Student: A tyrosine stands out at this site on p-hydroxybenzoate hydroxylase, offering a binder both a ring and a hydroxyl. Here is the target: MKHGRTERFWQELKSRLPEELASRLVTGHSLEKSIAPLRSFVVEPMQYGRLFLVGDAAHIVPPTGAKGLNLAASDVNYLWRILREYYHRGRSDLLATYSQLALDRVWKGERFSWFMTRLLHDFPDQNAFDAKMQAADRRYYLGSRAGLTTIAENYVGLPMERVA

And here is the starting 64-residue minibinder: GKYTAYGFAILLEESDDDDTELIYVAIFSKNIDDPDEKRTTIRTWLYDKKTDEFELLSEKIYEN

This is the structural model for those sequences.
Amino acid sequence: MKHGRTERFWQELKSRLPEELASRLVTGHSLEKSIAPLRSFVVEPMQYGRLFLVGDAAHIVPPTGAKGLNLAASDVNYLWRILREYYHRGRSDLLATYSQLALDRVWKGERFSWFMTRLLHDFPDQNAFDAKMQAADRRYYLGSRAGLTTIAENYVGLPMERVA
Amino acid sequence: GKYTAYGFAILLEESDDDDTELIYVAIFSKNIDDPDEKRTTIRTWLYDKKTDEFELLSEKIYEN
């Protein structure tokens, strides 16, 4: 019963496109994680034939350590470069690379966002064992040069891959 | 009201003319003051490959 948001998105999109085109859309599957009030999801793939999804249409990350605005901007950046090659140089072969390029970055952002959330968020229903584990993680990552370097590296953003 | 875009869907479609292509852009937006008030704007563009020009054919706005 956990398919409501992804299926609702596809139903809404289909209902607002020209009828002939809506019948040809292939729909995808999503992966979701939620700990109230925190929520994230990722649609894979972010492309279905010639349909491309960008930003919160394809992925949501929790705000802690989030690169949500950066992820939407990187999606647009990848797509813009691919469309430029398609329209100006006939590189239709590059259209299929969008989803993998964007998702590689999206999953890095999702991983880091949830890592920071587990490190810093106060979970009111947390049992004593999990609280001790969280405290130990905080001491390690905030009390060591390697830990702080790991956090700082991800906070300033990872390099974008080139579009061939 | 005041709406902010949170996502996009872009669909490329062949037209009946080999020199042009259709581009559908769905823009998902929400009211800044009431995030449950959402809007979908669908713009249909015609791209002319010979002139490198875009023509807006239609814009339809849907509110939920």

How do they meet?

Tutor: That is target Tyr86, which hydrogen-bonds to binder Glu21. The binder's first strand also pairs with the target backbone from Arg50 to Asp56. Every structure and outcome here is a prediction, with no measured affinity behind it. Each mutant is compared with the parent, the best design so far, and replacements are always in the binder.

Student: What do p.Glu13Met and p.Ser58Glu do?

Tutor: The mutant ranks higher and becomes the parent. Glu13 only brushes target Leu21 and Arg50, whereas Met13 rests against target Glu12, perhaps avoiding like charges. Glu58 gains faint contact with target Gly4 to Thr6. Binder Asp52 now hydrogen-bonds to target His88, although binder Glu21 loses its salt bridge to target Arg50. Neither replacement can take sole credit.

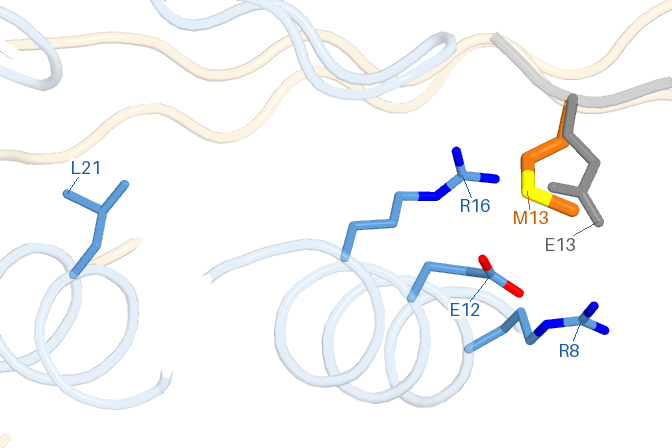
p.Glu13Met near target Glu12 and Leu21, with close-ups showing old side chains gray, new ones orange and target residues blue. Dashes in these pictures mark polar contacts in a single prediction; the discussion ignores those that don't recur across predictions.

Student: And p.Glu21Leu with p.Glu58Asp?

Tutor: That ranks far lower, with no reliable binding arrangement. Leucine cannot make Glu21's hydrogen bond to target Tyr86, which may matter more than shortening the lightly engaged Glu58.

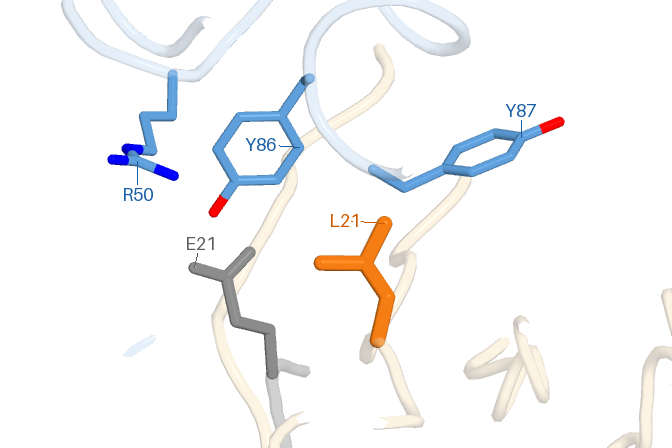
p.Glu21Leu beside target Arg50, Tyr86 and Tyr87.

Student: How about p.Gly7Gln and p.Tyr47Lys?

Tutor: They are predicted to be very damaging, and the binder's placement becomes uncertain. Glutamine may crowd the spot where Gly7 skims target Val54, Asp56 and Ala57, while lysine gives up Tyr47's ring contact with target Tyr87.

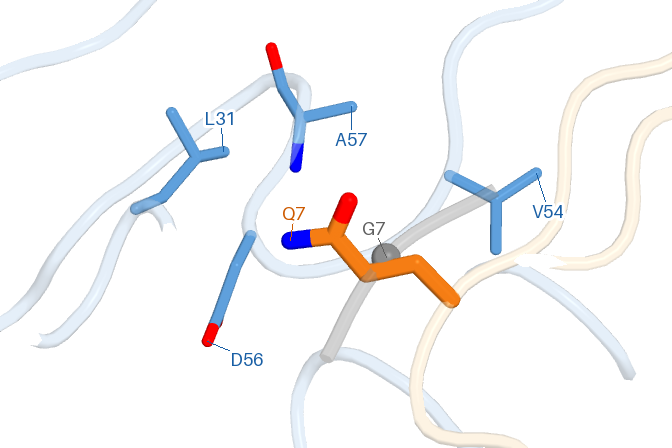
p.Gly7Gln near target Val54, Asp56 and Ala57.

Student: What about p.Gly7Tyr with p.Ala9Ile?

Tutor: Binding is predicted to be much weaker. Yet both touch more than their small predecessors: Tyr7 meets target Gly55 to Ala57, and Ile9 meets target Leu51 and Leu53. Binder Leu12 loses target Tyr86, so the bulk may disturb the strand's seating.

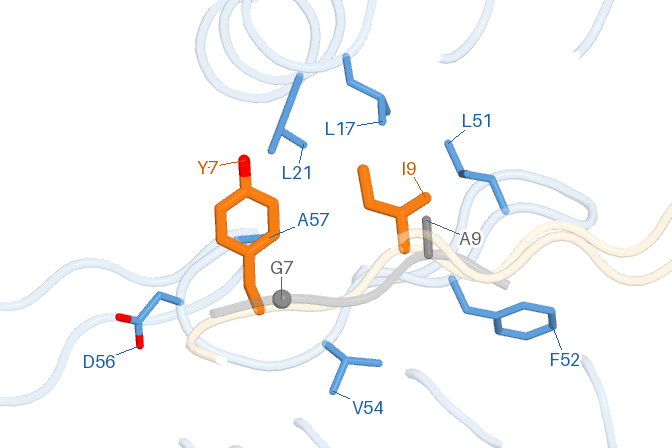
p.Ala9Ile and p.Gly7Tyr near target Leu51, Asp56 and Ala57.

Student: And p.Leu12His with p.Glu21Gln?

Tutor: The pair ranks far lower and yields no trustworthy complex. Leu12 nestles among target Arg50, Phe52, Leu83 and Tyr86, a largely greasy patch that may not suit polar histidine. Glutamine also removes Glu21's charge beside that tyrosine.

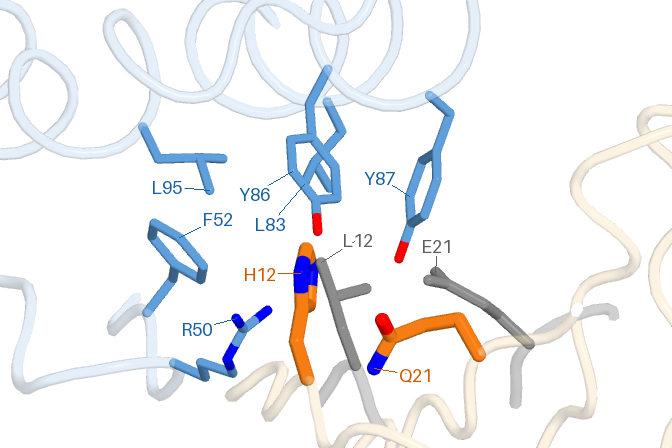
p.Leu12His and p.Glu21Gln around target Arg50, Leu83 and Tyr86.

Student: How do p.Ala9Ser and p.Glu58Thr fare?

Tutor: They are expected to hurt badly, leaving the docking unresolved. Serine puts a hydroxyl where Ala9 grazes the hydrophobic target residues Phe9 and Leu51 to Leu53. Glu58 also changes, though, and such light contacts explain little.

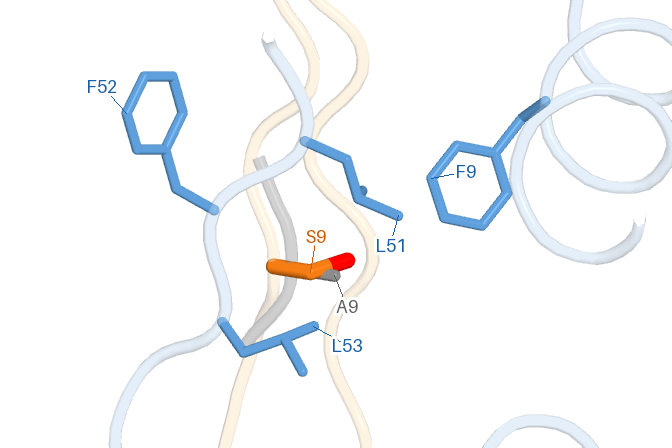
p.Ala9Ser, overlaid on the parent's pose, near target Phe9, Leu51 and Leu53.

Student: What of p.Tyr6Phe and p.Tyr24Asp?

Tutor: This mutant ranks lower. Phe6 keeps Tyr6's backbone bond and packing with target Asp56. The likelier cost is at 24: the tyrosine covers target Phe9 and hydrogen-bonds to target Arg5's backbone, while aspartate merely brushes target Thr6.

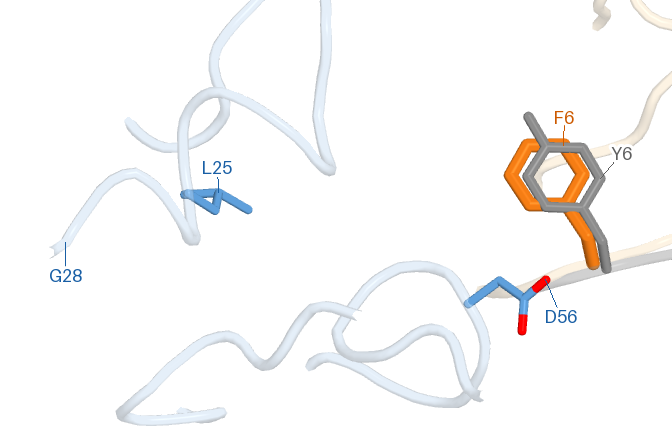
p.Tyr6Phe with target Leu25, Gly28 and Asp56.

Student: And p.Ile10Glu with p.Glu58Tyr?

Tutor: Those rank far lower, with no dependable placement. Ile10 pairs with target Phe52's backbone, and glutamate could bury a charge in those hydrophobic surroundings. The bulky Tyr58 may contribute too.

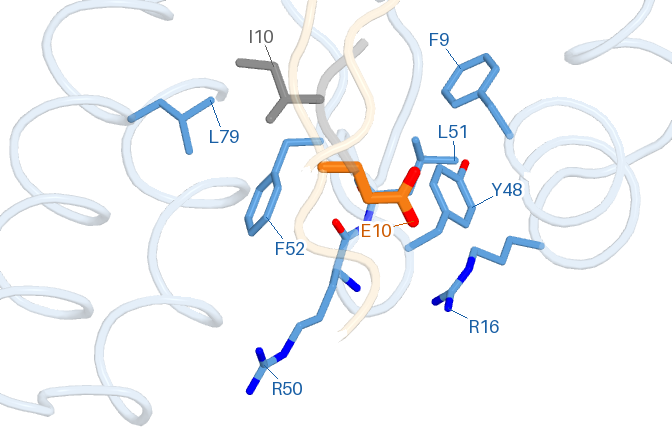
p.Ile10Glu, overlaid on the parent's pose, near target Phe52 and Leu79.

Student: What happens with p.Leu11Pro and p.Lys38Leu?

Tutor: The mutant is predicted to bind far more weakly, and no convincing complex emerges. Leu11 lies against target Phe9, Glu12 and Leu51, and proline probably distorts this pairing strand. Lys38 only skirts target Val26 to Gly28.

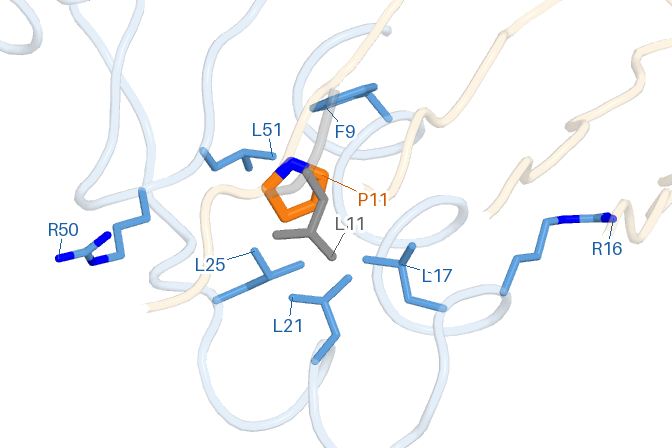
p.Leu11Pro among target Phe9, Leu21 and Leu51.

Student: And p.Ala26Val with p.Phe28Tyr?

Tutor: They are expected to hurt. Val26 loses alanine's contact with target Phe9, and Tyr28 keeps target Ala57 but loses target Leu25. The binder shifts, suggesting that larger side chains fit poorly here, despite new contacts elsewhere.

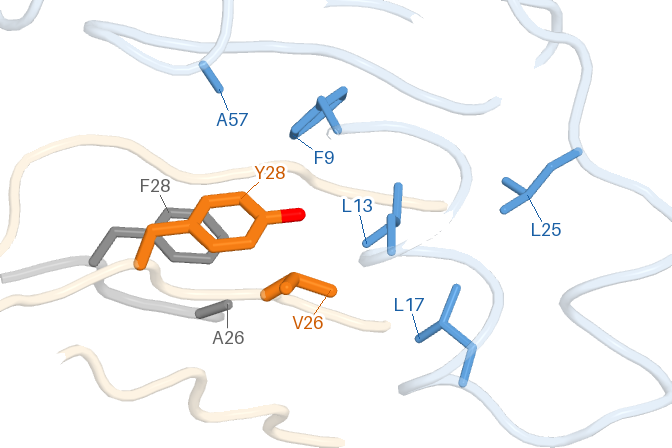
p.Phe28Tyr and p.Ala26Val near target Phe9, Leu25 and Ala57.

Student: What about p.Leu11Ile and p.Phe28Leu?

Tutor: That combination ranks far lower. Ile11 keeps target Leu51 but trades target Phe9 and Glu12 for Leu21. Leu28 loses phenylalanine's hold on target Leu25 and scarcely reaches Ala57. The binder moves, so shape seems to matter as well as hydrophobicity.

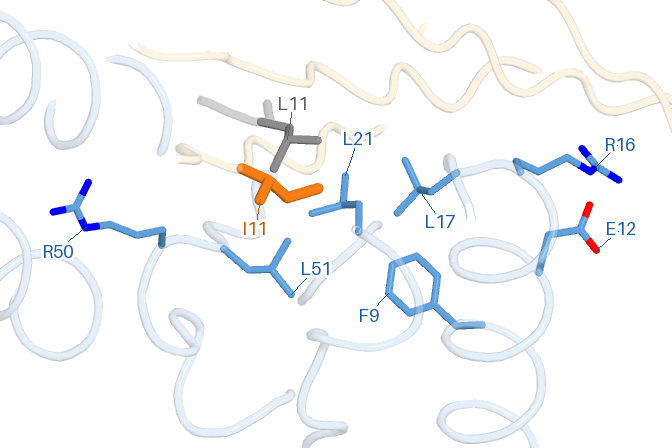
p.Leu11Ile among target Phe9, Glu12, Leu21 and Leu51.

Student: And p.Leu12Val with p.Ile42Met?

Tutor: They are predicted to be highly damaging. Val12 retains the backbone bond to target Arg50 but loses all of leucine's packing, presumably being too short. Met42 keeps target Phe9 while losing isoleucine's contacts with target Thr6 and Trp10.

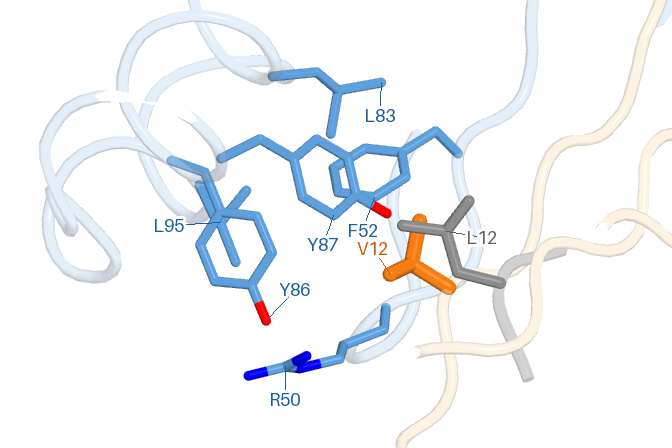
p.Leu12Val facing target Arg50, Phe52, Leu83 and Tyr86.

Student: How about p.Gly7Arg and p.Leu12Met?

Tutor: The mutant ranks far lower and finds no credible position. Arginine may overfill Gly7's space by target Val54, and flexible methionine may fit around target Leu83 less well than leucine. Their effects cannot be separated.

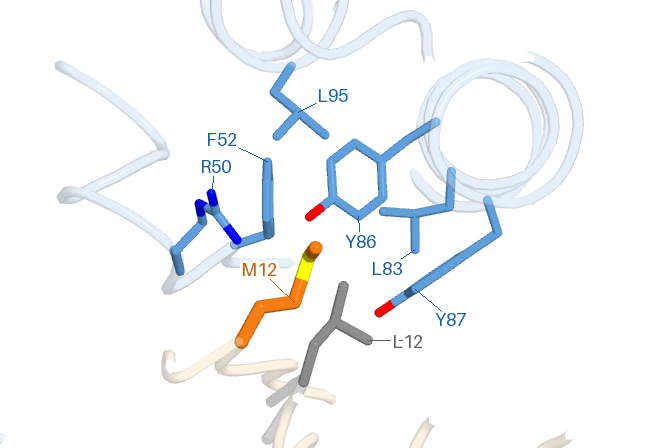
p.Leu12Met near target Phe52, Leu83 and Tyr86.

Student: And p.Gly7Val with p.Phe28Val?

Tutor: Weaker binding is predicted. Val7 presses on target Val54, but neighboring binder Tyr6 loses its backbone bond to target Asp56, as though the strand were pried up. Val28 loses phenylalanine's contacts with target Leu25 and Ala57.

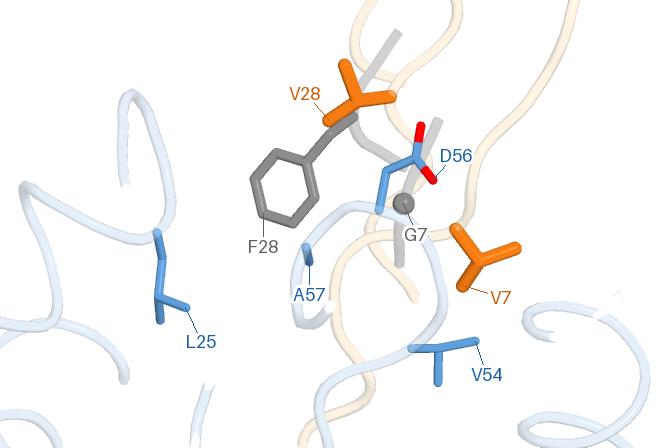
p.Gly7Val and p.Phe28Val near target Leu25, Val54, Asp56 and Ala57.

Student: What do p.Ile10Val and p.Ile42Val do?

Tutor: They are predicted to be advantageous, giving a new parent. Val10 keeps the backbone bond to target Phe52 and adds contact with target Leu79. Val42 still meets target Thr6, Phe9 and Trp10, and binder Tyr24 gains target Arg8. Trimming while keeping the branched shape may let the surfaces settle together.

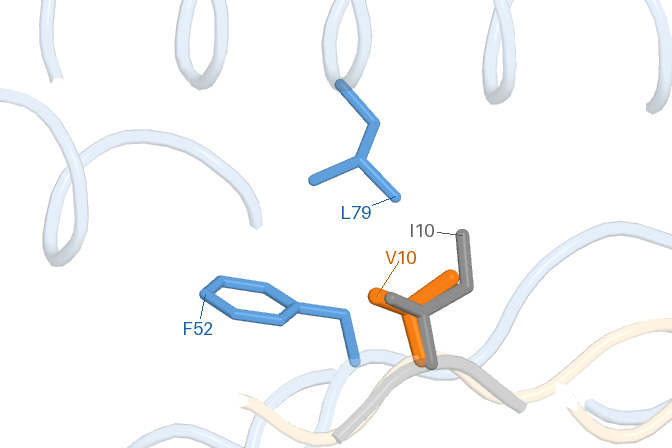
p.Ile10Val beside target Phe52 and Leu79.

Student: And p.Glu21Arg with p.Tyr47Val?

Tutor: These rank far lower, without a reliable complex. Arginine replaces target Tyr86's hydrogen-bond partner and may repel target Arg50. Valine removes the ring that lies against target Tyr87.

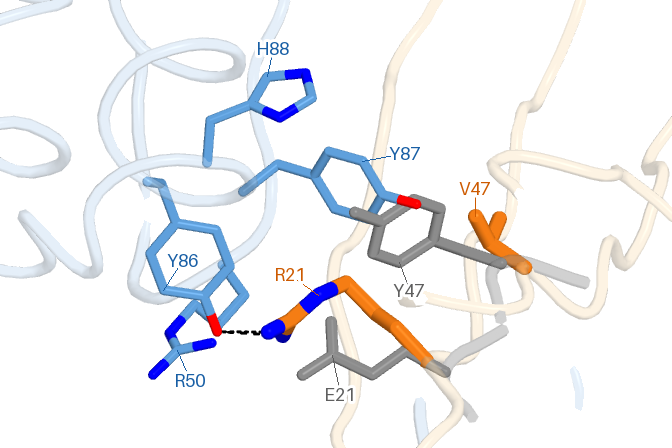
p.Glu21Arg and p.Tyr47Val near target Arg50, Tyr86 and Tyr87.

Student: What about p.Ile23Leu and p.Lys60Glu?

Tutor: This mutant is predicted to bind more tightly and becomes the parent. The local contacts don't explain why: Leu23 touches target Tyr87 less than isoleucine does, and Glu60 keeps target Thr6 but loses lysine's salt bridge to target Glu7. Gains elsewhere may compensate. Binder Phe8 reaches target Val76, binder Tyr47 hydrogen-bonds to target Tyr87's backbone, and binder Tyr62 to target Trp10.

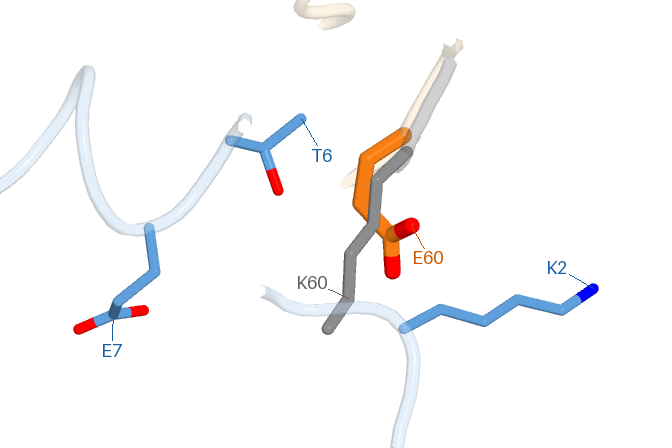
p.Lys60Glu near target Lys2, Thr6 and Glu7.

Student: And p.Lys38Leu with p.Tyr62Gly?

Tutor: They are predicted to be tolerated, ranking about level, so the parent stays. Leu38 keeps target Gly28 and adds His29, while Gly62 loses tyrosine's hydrogen bonds to target Thr6 and Trp10. Gain and loss may cancel, or both may be minor. This does point to proline as the main problem in the earlier Leu38 mutant.

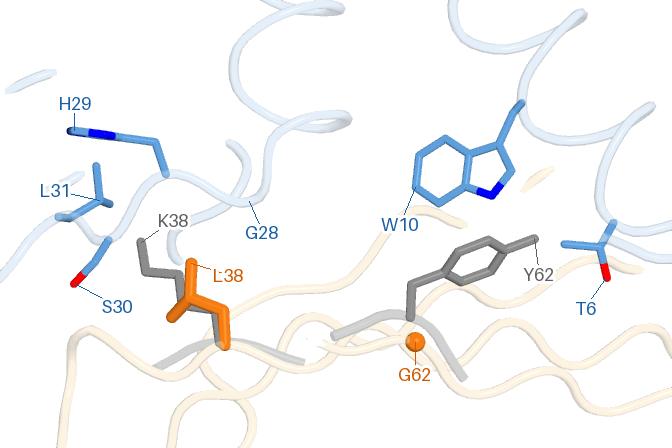
p.Lys38Leu and p.Tyr62Gly with target Thr6, Trp10, Gly28 and His29.

Student: Which design is best overall?

Tutor: The one carrying p.Ile10Val, p.Glu13Met, p.Ile23Leu, p.Ile42Val, p.Ser58Glu and p.Lys60Glu. It ranks far higher than the start, with a confidently modelled interface: GKYTAYGFAVLLMESDDDDTELLYVAIFSKNIDDPDEKRTTVRTWLYDKKTDEFELLEEEIYEN

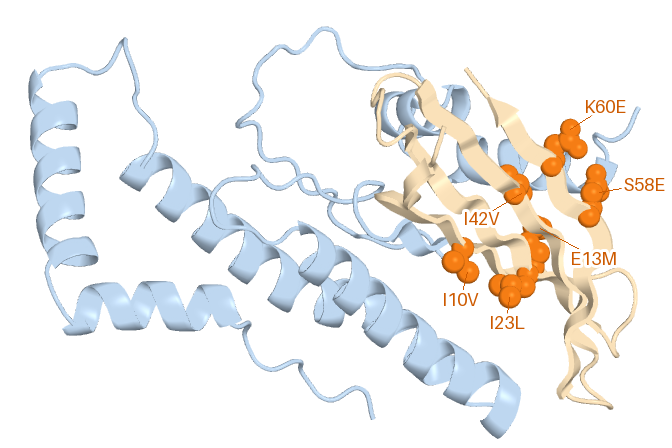
The final complex, with the target pale blue, the binder pale orange and side chains that differ from the start as orange spheres.

Student: So what does this target want?

Tutor: The predictions favor a strand whose positions 6, 8, 10 and 12 pair with target Asp56, Val54, Phe52 and Arg50. Along it they favor tiny Gly7 and Ala9, valine at 10, and leucines at 11 and 12, the latter filling the patch by target Leu83 and Tyr86. Binder Glu21 and Tyr47 suit target Tyr86 and Tyr87. Binder Tyr24, Ala26 and Val42 cover the target helix around Phe9, while binder Phe28 reaches target Leu25 and Ala57.

They disfavor bulk at 7, proline or polar replacements from 9 to 12, and loss of the acid at 21 or the rings at 24, 28 and 47. Because replacements come in pairs, each single-position preference remains an inference.